# Mutating an antibody Fv against a pseudouridine synthase

The target, a pseudouridine synthase from Cellvibrionaceae (possibly a single domain of it): MTAVLSILSAIETELKSTQLWSEQRPSDEALASSQPFCIDTLTLPQWIQFVLLERLKHMIKLDTPLPAQCGVAPMAEEYFKPTNDGQRLIALLNELDQVLSRQTTR

The starting antibody Fv: VH: EVQLVQSGAEVKKPGESLRISCKGSGYIFTYSTITWVRQMPGKGLEWMGRINLYYSVTNYSPSFQGHVTISADKSISTAYLQWSSLKASDTAMYYCARIDFFGNGNLDYWGQGTLVTVSS VL: DIQMTQSPSSLSASVGDRVTITCRASQSIGGYLNWYQQKPGKAPKLLIYAASRLESGVPSRFSGSGSGTDFTLTISSLQPEDFATYYCQQGYNLASLTFGQGTKVEIK

Modelled complex:
């Protein structure tokens, strides 16, 4: 729980420090996209900010079981491939999955 | 523990109505999409449609559009599949399954199935 | 509508054999390809998501690979409990999911 919150905070900081943090929330229609990660209506950083971070924090606040992984890092690798950047964000997303998997019994 | 529990087997006659249910537990129900899948005897898996519970968006396969209705009651964490008029060709196993909100369109948890038999 | 084609439709193999099943999409689906195992009388069970990621509790003899249109499920050393039908499924268009037709694996 604490380790997950720490990583979510690091992801938020990274988005802000690399100017990928948005000040305006996307429309409800954009957020309801039928494509994975809302790839037709959002950038991946917007999806991370307004979907991933918000919902994981809400699940933690409600003390509900967290997923065993989120699987966002592969999508981030593809997203940043053309510019060959985002390496720290990708590393943080992989770390998130590692911490989430440690919270499940094998 | 995430669970999807479906209503019991049904034996019906053509022309009758039916509503079967899928109750989710162990997670935030509205942070999911519930998908209905048909499997006719001896056949493969057929996607029927889905309901995105967070945004209340429903989509149907063209093969089932107008024949079935997908709905939910969020207050009791339950999704429904219903027919207003059953056909003999509706005899099949029906599964509900969850699309993981954080996943890649994968159906990570499935109900046990509801066998629907429609015969005269 | 994204068509998913599995090959072969069935196969027979001995315990210990390496088994390979392929799945081809009619258009690129990136890495949004999932694999399921279904045993007679049971609901399908997720094995692999995101083309290559193993679901929790799935034995390591299962692996997946591929991206774009061509995908492979491999069982490195077939076990008696692996007798089942395997399905691929694209998760690229969430408003219209599609499954492959299935591959039945029989133990000799």
């Amino acid at each position: 729980m604490t380790a997950v919150l720490s990583i979510l905070s690091a992801i938020e900081t990274e988005l802000k420090s690399t100017q990928l943090w948005s000040e305006q929330r996307p429309s409800d229609e954009a957020l309801a996209s039928s494509q994975p990660f809302c790839i037709d209506t959002l950038t991946l950083p917007q999806w991370i900010q307004f979907v991933l971070l918000e919902r994981l924090k809400h699940m933690i606040k409600l003390d509900t079981p967290l997923p065993a992984q989120c699987g966002v890092a592969p999508m981030a690798e593809e997203y940043f491939k053309p510019t060959n950047d985002g390496q720290r964000l990708i590393a943080l997303l992989n770390e998130l999955d590692q911490v989430l998997s440690r919270q499940t019994t094998r | 523990e995430v669970q999807l529990v479906q209503s019991g087997a049904e034996v019906k006659k053509p022309g009758e109505s039916l509503r079967i249910s899928c109750k989710g537990s162990g997670y935030i129900f509205t942070y999911s999409t519930i998908t209905w899948v048909r499997q006719m005897p001896g056949k493969g898996l057929e996607w029927m449609g889905r309901i995105n519970l967070y945004y209340s968006v429903t989509n149907y396969s063209p093969s089932f559009q107008g024949h079935v209705t997908i709905s939910a009651d969020k207050s009791i964490s339950t999704a429904y599949l219903q027919w207003s008029s059953l056909k003999a060709s509706d005899t099949a196993m029906y599964y509900c399954a969850r699309i993981d909100f954080f996943g890649n369109g994968n159906l990570d948890y499935w109900g046990q199935g509801t066998l629907v038999t429609v015969s005269s | 509508d994204i068509q998913m084609t599995q090959s072969p439709s069935s196969l027979s193999a001995s315990v210990g054999d390496r088994v390979t099943i392929t799945c081809r999409a009619s258009q690129s689906i990136g890495g949004y390809l999932n694999w399921y195992q279904q045993k007679p009388g049971k609901a399908p069970k997720l094995l692999i998501y995101a083309a290559s990621r193993l679901e929790s509790g799935v034995p390591s003899r299962f692996s997946g690979s591929g991206s774009g249109t061509d995908f492979t499920l491999t069982i490195s050393s077939l076990q008696p409990e692996d007798f089942a039908t395997y399905y691929c499924q694209q998760g690229y268009n969430l408003a219209s999911l599609t499954f492959g037709q299935g591959t039945k694996v029989e133990i000799k």

Everything said here about structures and binding was computed, not measured. Antibody residues carry the prefix H: or L: for the heavy or light chain and are numbered sequentially along each chain. Residues without a prefix belong to the target.

The site combined a helical surface, bearing Val51, Leu52, Arg55, His58 and Met59, with loops around Ser34 to Ile39 and Thr64 to Gly71. In the starting model, CDR-H1 and CDR-H2 lay against Arg55, Met59 and the more distant Leu31 and Ala32. CDR-H3 reached across the helix and both loops, while the light chain met the loop around Pro36 and the region from Gln69 to Met75.

## Trial 1: H:N52Y

Replacing H:Asn52 in CDR-H2 with tyrosine was predicted to boost binding. The asparagine had made no lasting contact with the target, whereas the larger ring reached Ala32, whose methyl group offers a small nonpolar surface. H:Phe101 also picked up Leu56 and Met59. The added packing apparently outweighed the loss of H:Tyr55's hydrogen bonds to Arg55 and the Leu31 backbone, and of H:Phe102's contact with Arg55. The mutation was carried forward.

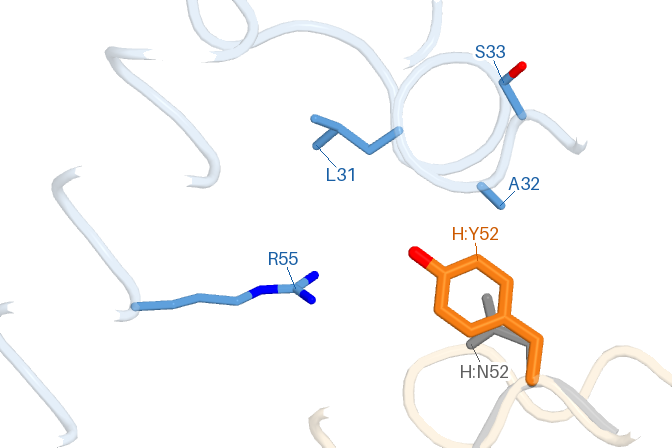
H:N52Y near Leu31, Ala32, Ser33 and Arg55, with the old side chain in gray, the new one in orange and target residues in blue. Dashes in these pictures mark polar contacts in a single prediction; some don't hold up in repeat predictions, and the text doesn't count them.

## Trial 2: L:A95H

With histidine in place of L:Ala95 in CDR-L3, the design came out far behind in the prediction. The alanine had only grazed Ser34, next to the backbone hydrogen bond between L:Leu94 and that serine. A bulky imidazole might crowd this close approach, but the mutant could not be placed on the target with confidence, so the cause remained uncertain. Alanine was kept.

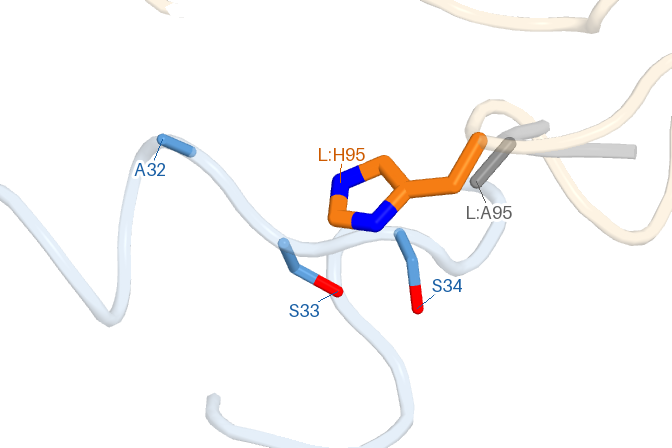
L:A95H beside Ala32, Ser33 and Ser34.

## Trial 3: H:Y31Q

The modelled interaction got weaker when H:Tyr31 in CDR-H1 became glutamine. Tyrosine had packed against Arg55, His58 and Met59 and donated or accepted a hydrogen bond at His58. Glutamine retained only the Arg55 contact, and H:Phe101 slipped off Leu56. A flexible amide probably could not cover this stretch of helix as a broad ring did, and tyrosine stayed.

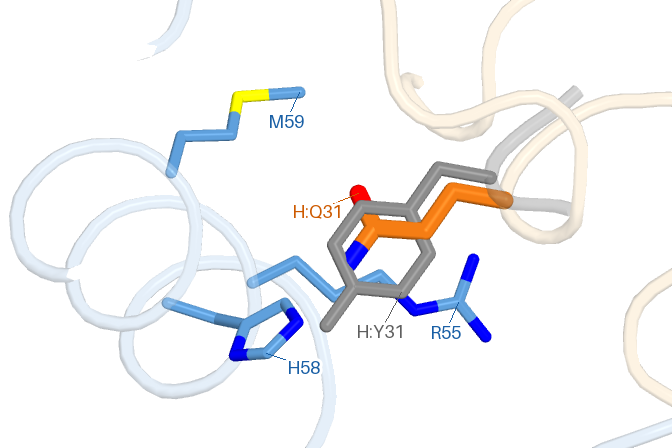
H:Y31Q with Arg55, His58 and Met59.

## Trial 4: H:F102L

Exchanging H:Phe102 in CDR-H3 for leucine was predicted to stabilize the complex. Phenylalanine had lain against Leu52, Leu56, Pro67 and Cys70. Leucine gave up Leu56 but kept the others, and its backbone formed a hydrogen bond with that of Gly71. Nearby, H:Asn104 gained packing against Phe37 and Gly71 and a hydrogen bond to the Gly71 backbone. The smaller hydrophobic side chain may have let CDR-H3 settle more comfortably against the target's loop. This became the best design so far.

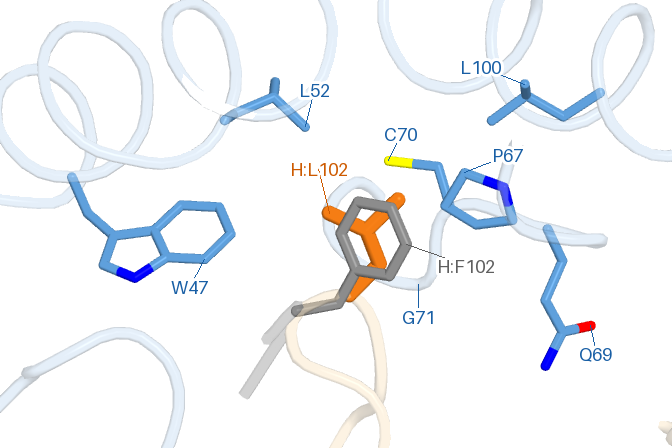
H:F102L among Trp47, Leu52, Pro67, Gln69, Cys70, Gly71 and Leu100.

## Trial 5: H:N104S

Shortening H:Asn104 in CDR-H3 to serine left predicted binding essentially unchanged. Serine only brushed Phe37 and lost both the packing and the hydrogen bond at Gly71, while L:Ala50 parted from Pro74. The asparagine's contacts therefore seemed to contribute little on balance, as can happen when a hydrogen bond merely replaces one to water. The mutation was not adopted.

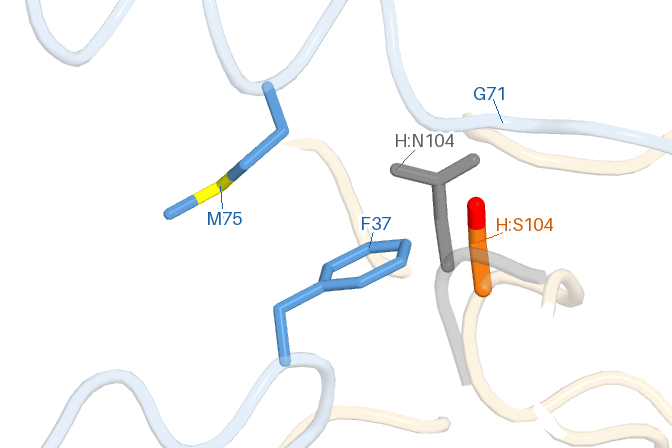
H:N104S near Phe37, Gly71 and Met75.

## Trial 6: L:E55Q

Converting L:Glu55 in CDR-L2 to glutamine made no appreciable difference to the prediction. Glutamate had scarcely reached Gln69, and the neutral amide formed a hydrogen bond with it. Such a bond between flexible polar side chains may barely repay the cost of ordering them. Glutamate remained.

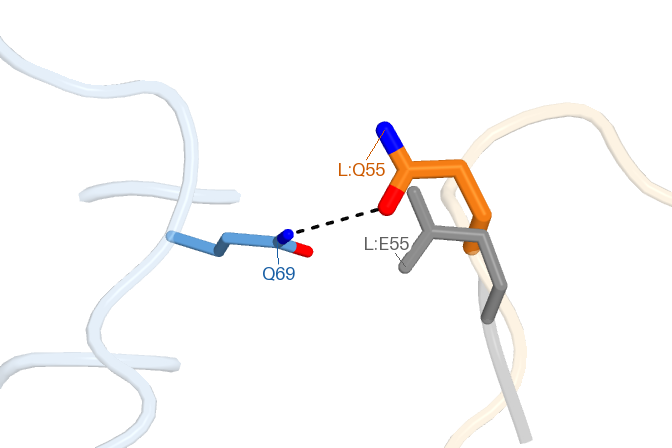
L:E55Q next to Gln69.

## Trial 7: H:Y31E

Glutamate at H:Tyr31 was predicted to diminish binding sharply. Like tyrosine, it packed against Arg55 and Met59, and it added a salt bridge to Arg55. Elsewhere, H:Phe101 gained Val51 and H:Leu102 gained Trp47, while H:Asn104 lost its packing on Gly71 and L:Ala50 left Pro74. These exchanges did not obviously account for so large a drop. One plausible reading was that the salt bridge could not compensate for removing the ring and stripping water from a carboxylate beside Met59. Tyrosine was retained.

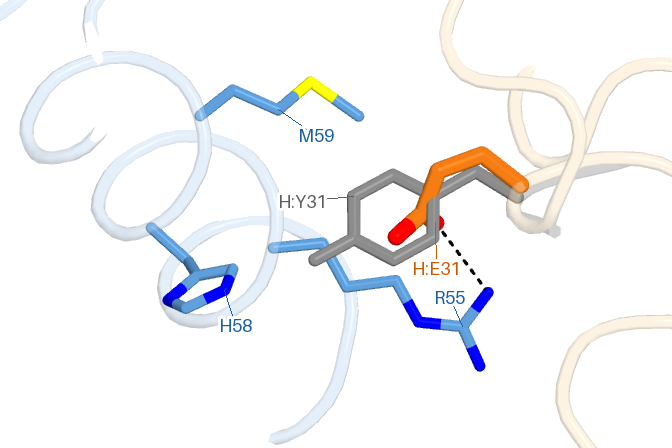
H:Y31E with Arg55, His58 and Met59.

## Trial 8: L:R53P

The design came out level in the prediction when proline replaced L:Arg53 in CDR-L2. Arginine had packed on Pro74 and formed a salt bridge with Glu77, whereas proline made no persistent contact. H:Leu102 gained Trp47, but both it and H:Asn104 lost their hydrogen bonds to Gly71. The tolerance suggested that neither these bonds nor the arginine's contacts were essential. The best design so far kept its arginine.

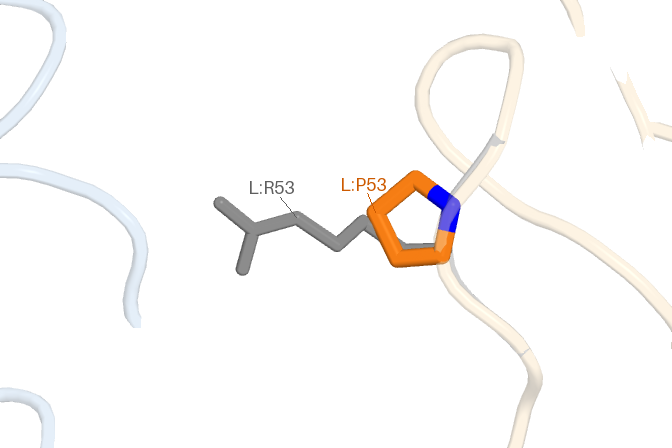
L:R53P, with the old binder laid onto the new pose and no target residue close enough to be drawn.

## Trial 9: H:F101Y

Adding a hydroxyl to H:Phe101 in CDR-H3 was predicted to destabilize the complex. Phenylalanine had packed against Arg55, Leu56 and Met59. Tyrosine kept Arg55 and Met59 and traded Leu56 for Val51 and Pro67, but found no hydrogen-bond partner on the target. A polar group in such nonpolar surroundings probably carried a penalty. CDR-H3 also lost its hydrogen bonds to Gly71, although H:Leu102 reached Trp47 and L:Tyr92 bonded to Gln35. The mutation was discarded.

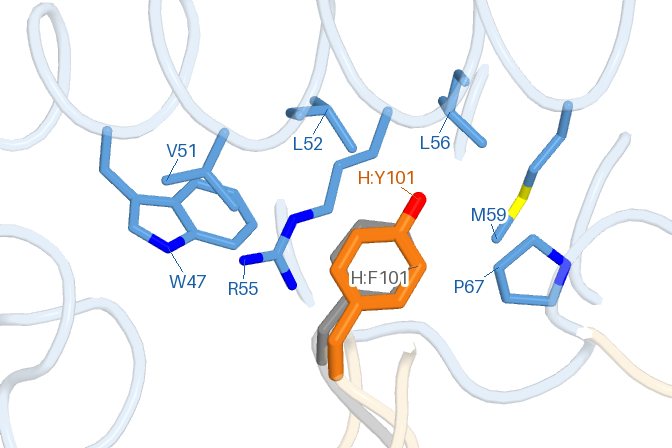
H:F101Y among Trp47, Val51, Leu52, Arg55, Leu56, Met59 and Pro67.

## Trial 10: H:Y31D

With aspartate at H:Tyr31, the modelled interaction became much weaker. The short side chain touched Met59 but no longer packed on Arg55, and it made no salt bridge. H:Asn104 lost Gly71 and L:Tyr32 lost Ile39, while L:Tyr92 gained a hydrogen bond to Gln35. Taken with glutamine and glutamate, the result suggested that losing the ring was costly and that a negative charge made it costlier, despite the neighboring arginine. Tyrosine again stayed.

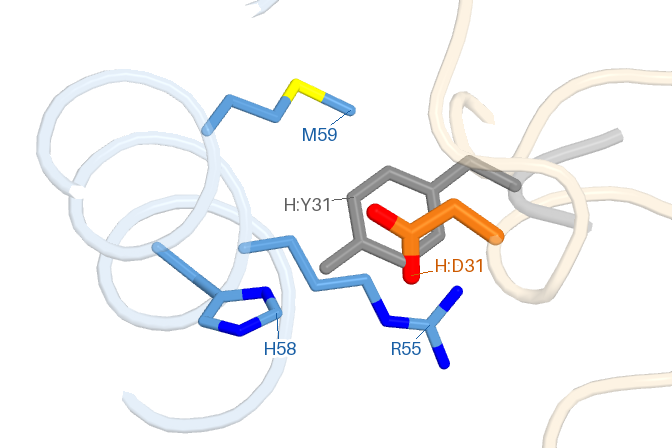
H:Y31D with Arg55, His58 and Met59.

## Trial 11: L:Y92F

Removing the hydroxyl from L:Tyr92 in CDR-L3 had little effect on predicted binding. Phenylalanine packed against Gln35 and Ile39 just as tyrosine had, so the contact appeared to rest on the ring they share. The mutation was not carried forward.

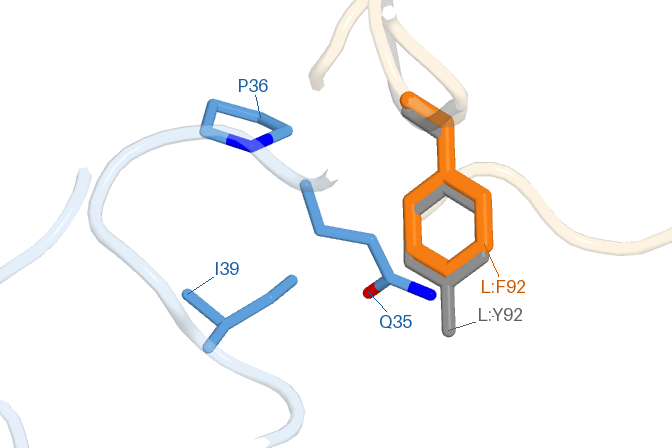
L:Y92F beside Gln35, Pro36 and Ile39.

## Trial 12: H:N104R

The modelled interaction got stronger with arginine in place of H:Asn104. Arginine no longer packed on Gly71, but it preserved the hydrogen bond to that residue's backbone and the contact with Phe37. Its long chain and flat guanidinium group are well suited to lying against an aromatic ring while donating to a carbonyl. CDR-H3 also shifted: H:Phe101 gained Val51, and H:Leu102 exchanged Leu52 for Trp47 and lost its backbone bond to Gly71. L:Tyr32 left Phe37. The contacts alone did not single out the source of the gain. This became the best design so far.

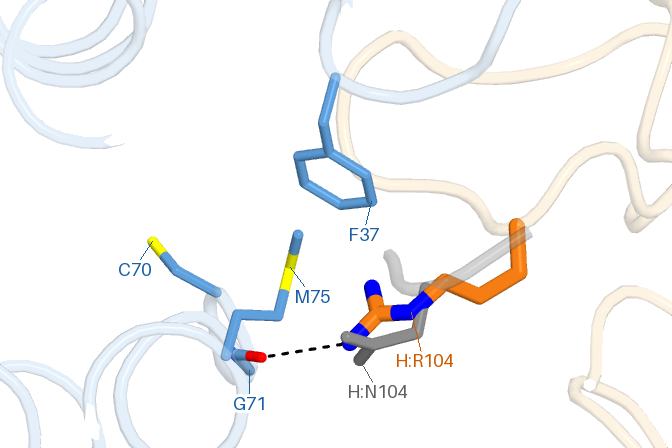
H:N104R near Phe37, Cys70, Gly71 and Met75.

## Trial 13: H:F101V

Reducing H:Phe101 to valine put the design far behind in the prediction. The ring had spanned Val51 and Arg55, but valine reached only Arg55. Its neighbor H:Leu102 regained Leu52 while losing Pro67 and Cys70, and L:Leu94 lost Gln35. New contacts from H:Tyr31 to His58 and from H:Arg104 to the Cys70 backbone did not make up the difference. Together with the tyrosine result, this pointed to a need for both bulk and nonpolar character, and phenylalanine was kept.

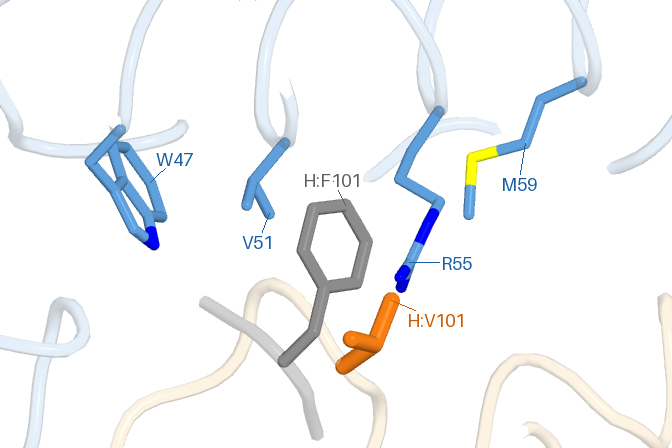
H:F101V among Trp47, Val51, Arg55 and Met59.

## Trial 14: H:L102A

Trimming H:Leu102 to alanine was predicted to diminish binding. Alanine still touched Pro67 and Cys70 but fell short of Trp47, probably leaving hydrophobic space unfilled. Since leucine had also outperformed phenylalanine, an intermediate size seemed to fit best, and leucine remained.

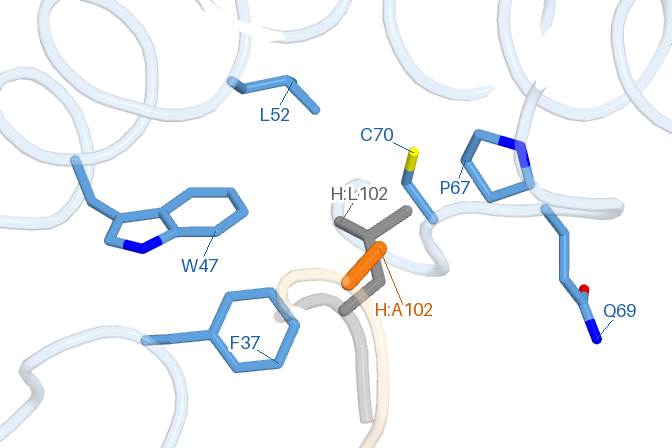
H:L102A among Phe37, Trp47, Leu52, Pro67, Gln69 and Cys70.

## Trial 15: H:R104V

Valine at H:Arg104 was predicted to destabilize the complex severely. It packed against Phe37, Gly71 and Met75 but lost arginine's hydrogen bond to the Gly71 backbone. H:Phe101 swapped Val51 for Leu56, and H:Leu102 swapped Trp47 for Leu52 and recovered its backbone bond to Gly71. The missing side-chain bond was unlikely to be the whole explanation, because serine had lost it without cost. A nonpolar, β-branched residue may instead have strained the loop or shielded target backbone groups from water. Arginine was retained.

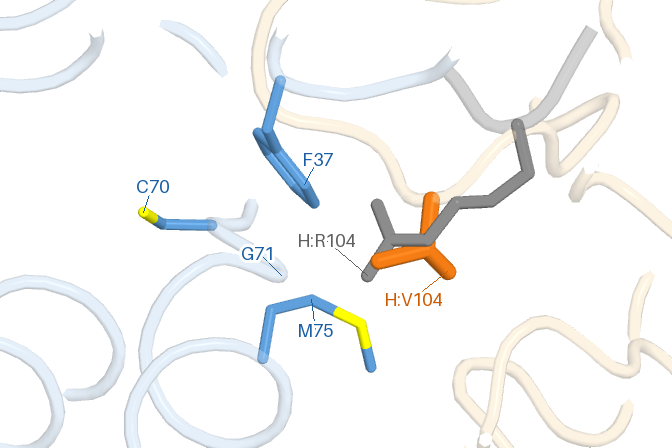
H:R104V near Phe37, Cys70, Gly71 and Met75.

## The final design

The best design overall came from trial 12 and carried H:N52Y/H:F102L/H:N104R. It came out far ahead of the starting Fv in the prediction, and its interface was modelled with confidence.

Its sequences: VH: EVQLVQSGAEVKKPGESLRISCKGSGYIFTYSTITWVRQMPGKGLEWMGRIYLYYSVTNYSPSFQGHVTISADKSISTAYLQWSSLKASDTAMYYCARIDFLGRGNLDYWGQGTLVTVSS VL: DIQMTQSPSSLSASVGDRVTITCRASQSIGGYLNWYQQKPGKAPKLLIYAASRLESGVPSRFSGSGSGTDFTLTISSLQPEDFATYYCQQGYNLASLTFGQGTKVEIK

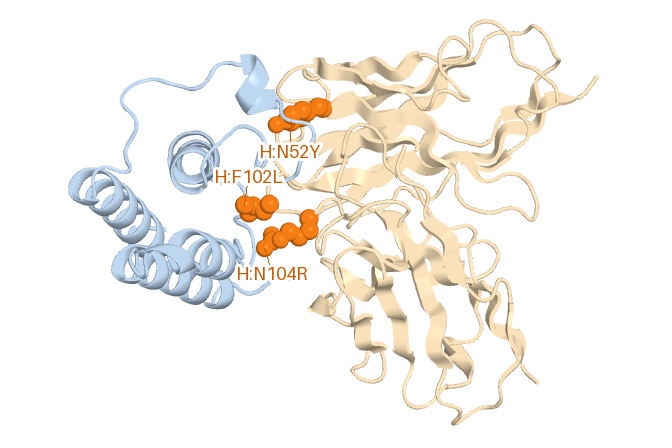
The final complex, with the target in pale blue, the binder in pale orange and the side chains that differ from the start as orange spheres.

## What this target wants from a binder

The predictions favored aromatic cover for the helix around Arg55: tyrosine at H:31 against Arg55, His58 and Met59, and phenylalanine at H:101 against Val51 and Arg55. They also favored a medium-sized hydrophobic residue, leucine, at H:102 among Trp47, Pro67 and Cys70. Arginine did best at H:104, between Phe37 and the Gly71 backbone, and tyrosine at H:52 usefully extended the interface over Ala32.

On the light chain, L:Tyr32 and L:Leu94 held the loop around Pro36 in the model, though neither was varied. Either tyrosine or phenylalanine served at L:92, and the mutations tried at L:53 and L:55 hardly mattered.

The predictions disfavored glutamine and especially acidic residues at H:31, a hydroxyl or a small side chain at H:101, alanine at H:102, valine at H:104 and, for less certain reasons, histidine at L:95. Across this site, well-fitted packing was a better guide to predicted binding than an extra hydrogen bond or salt bridge.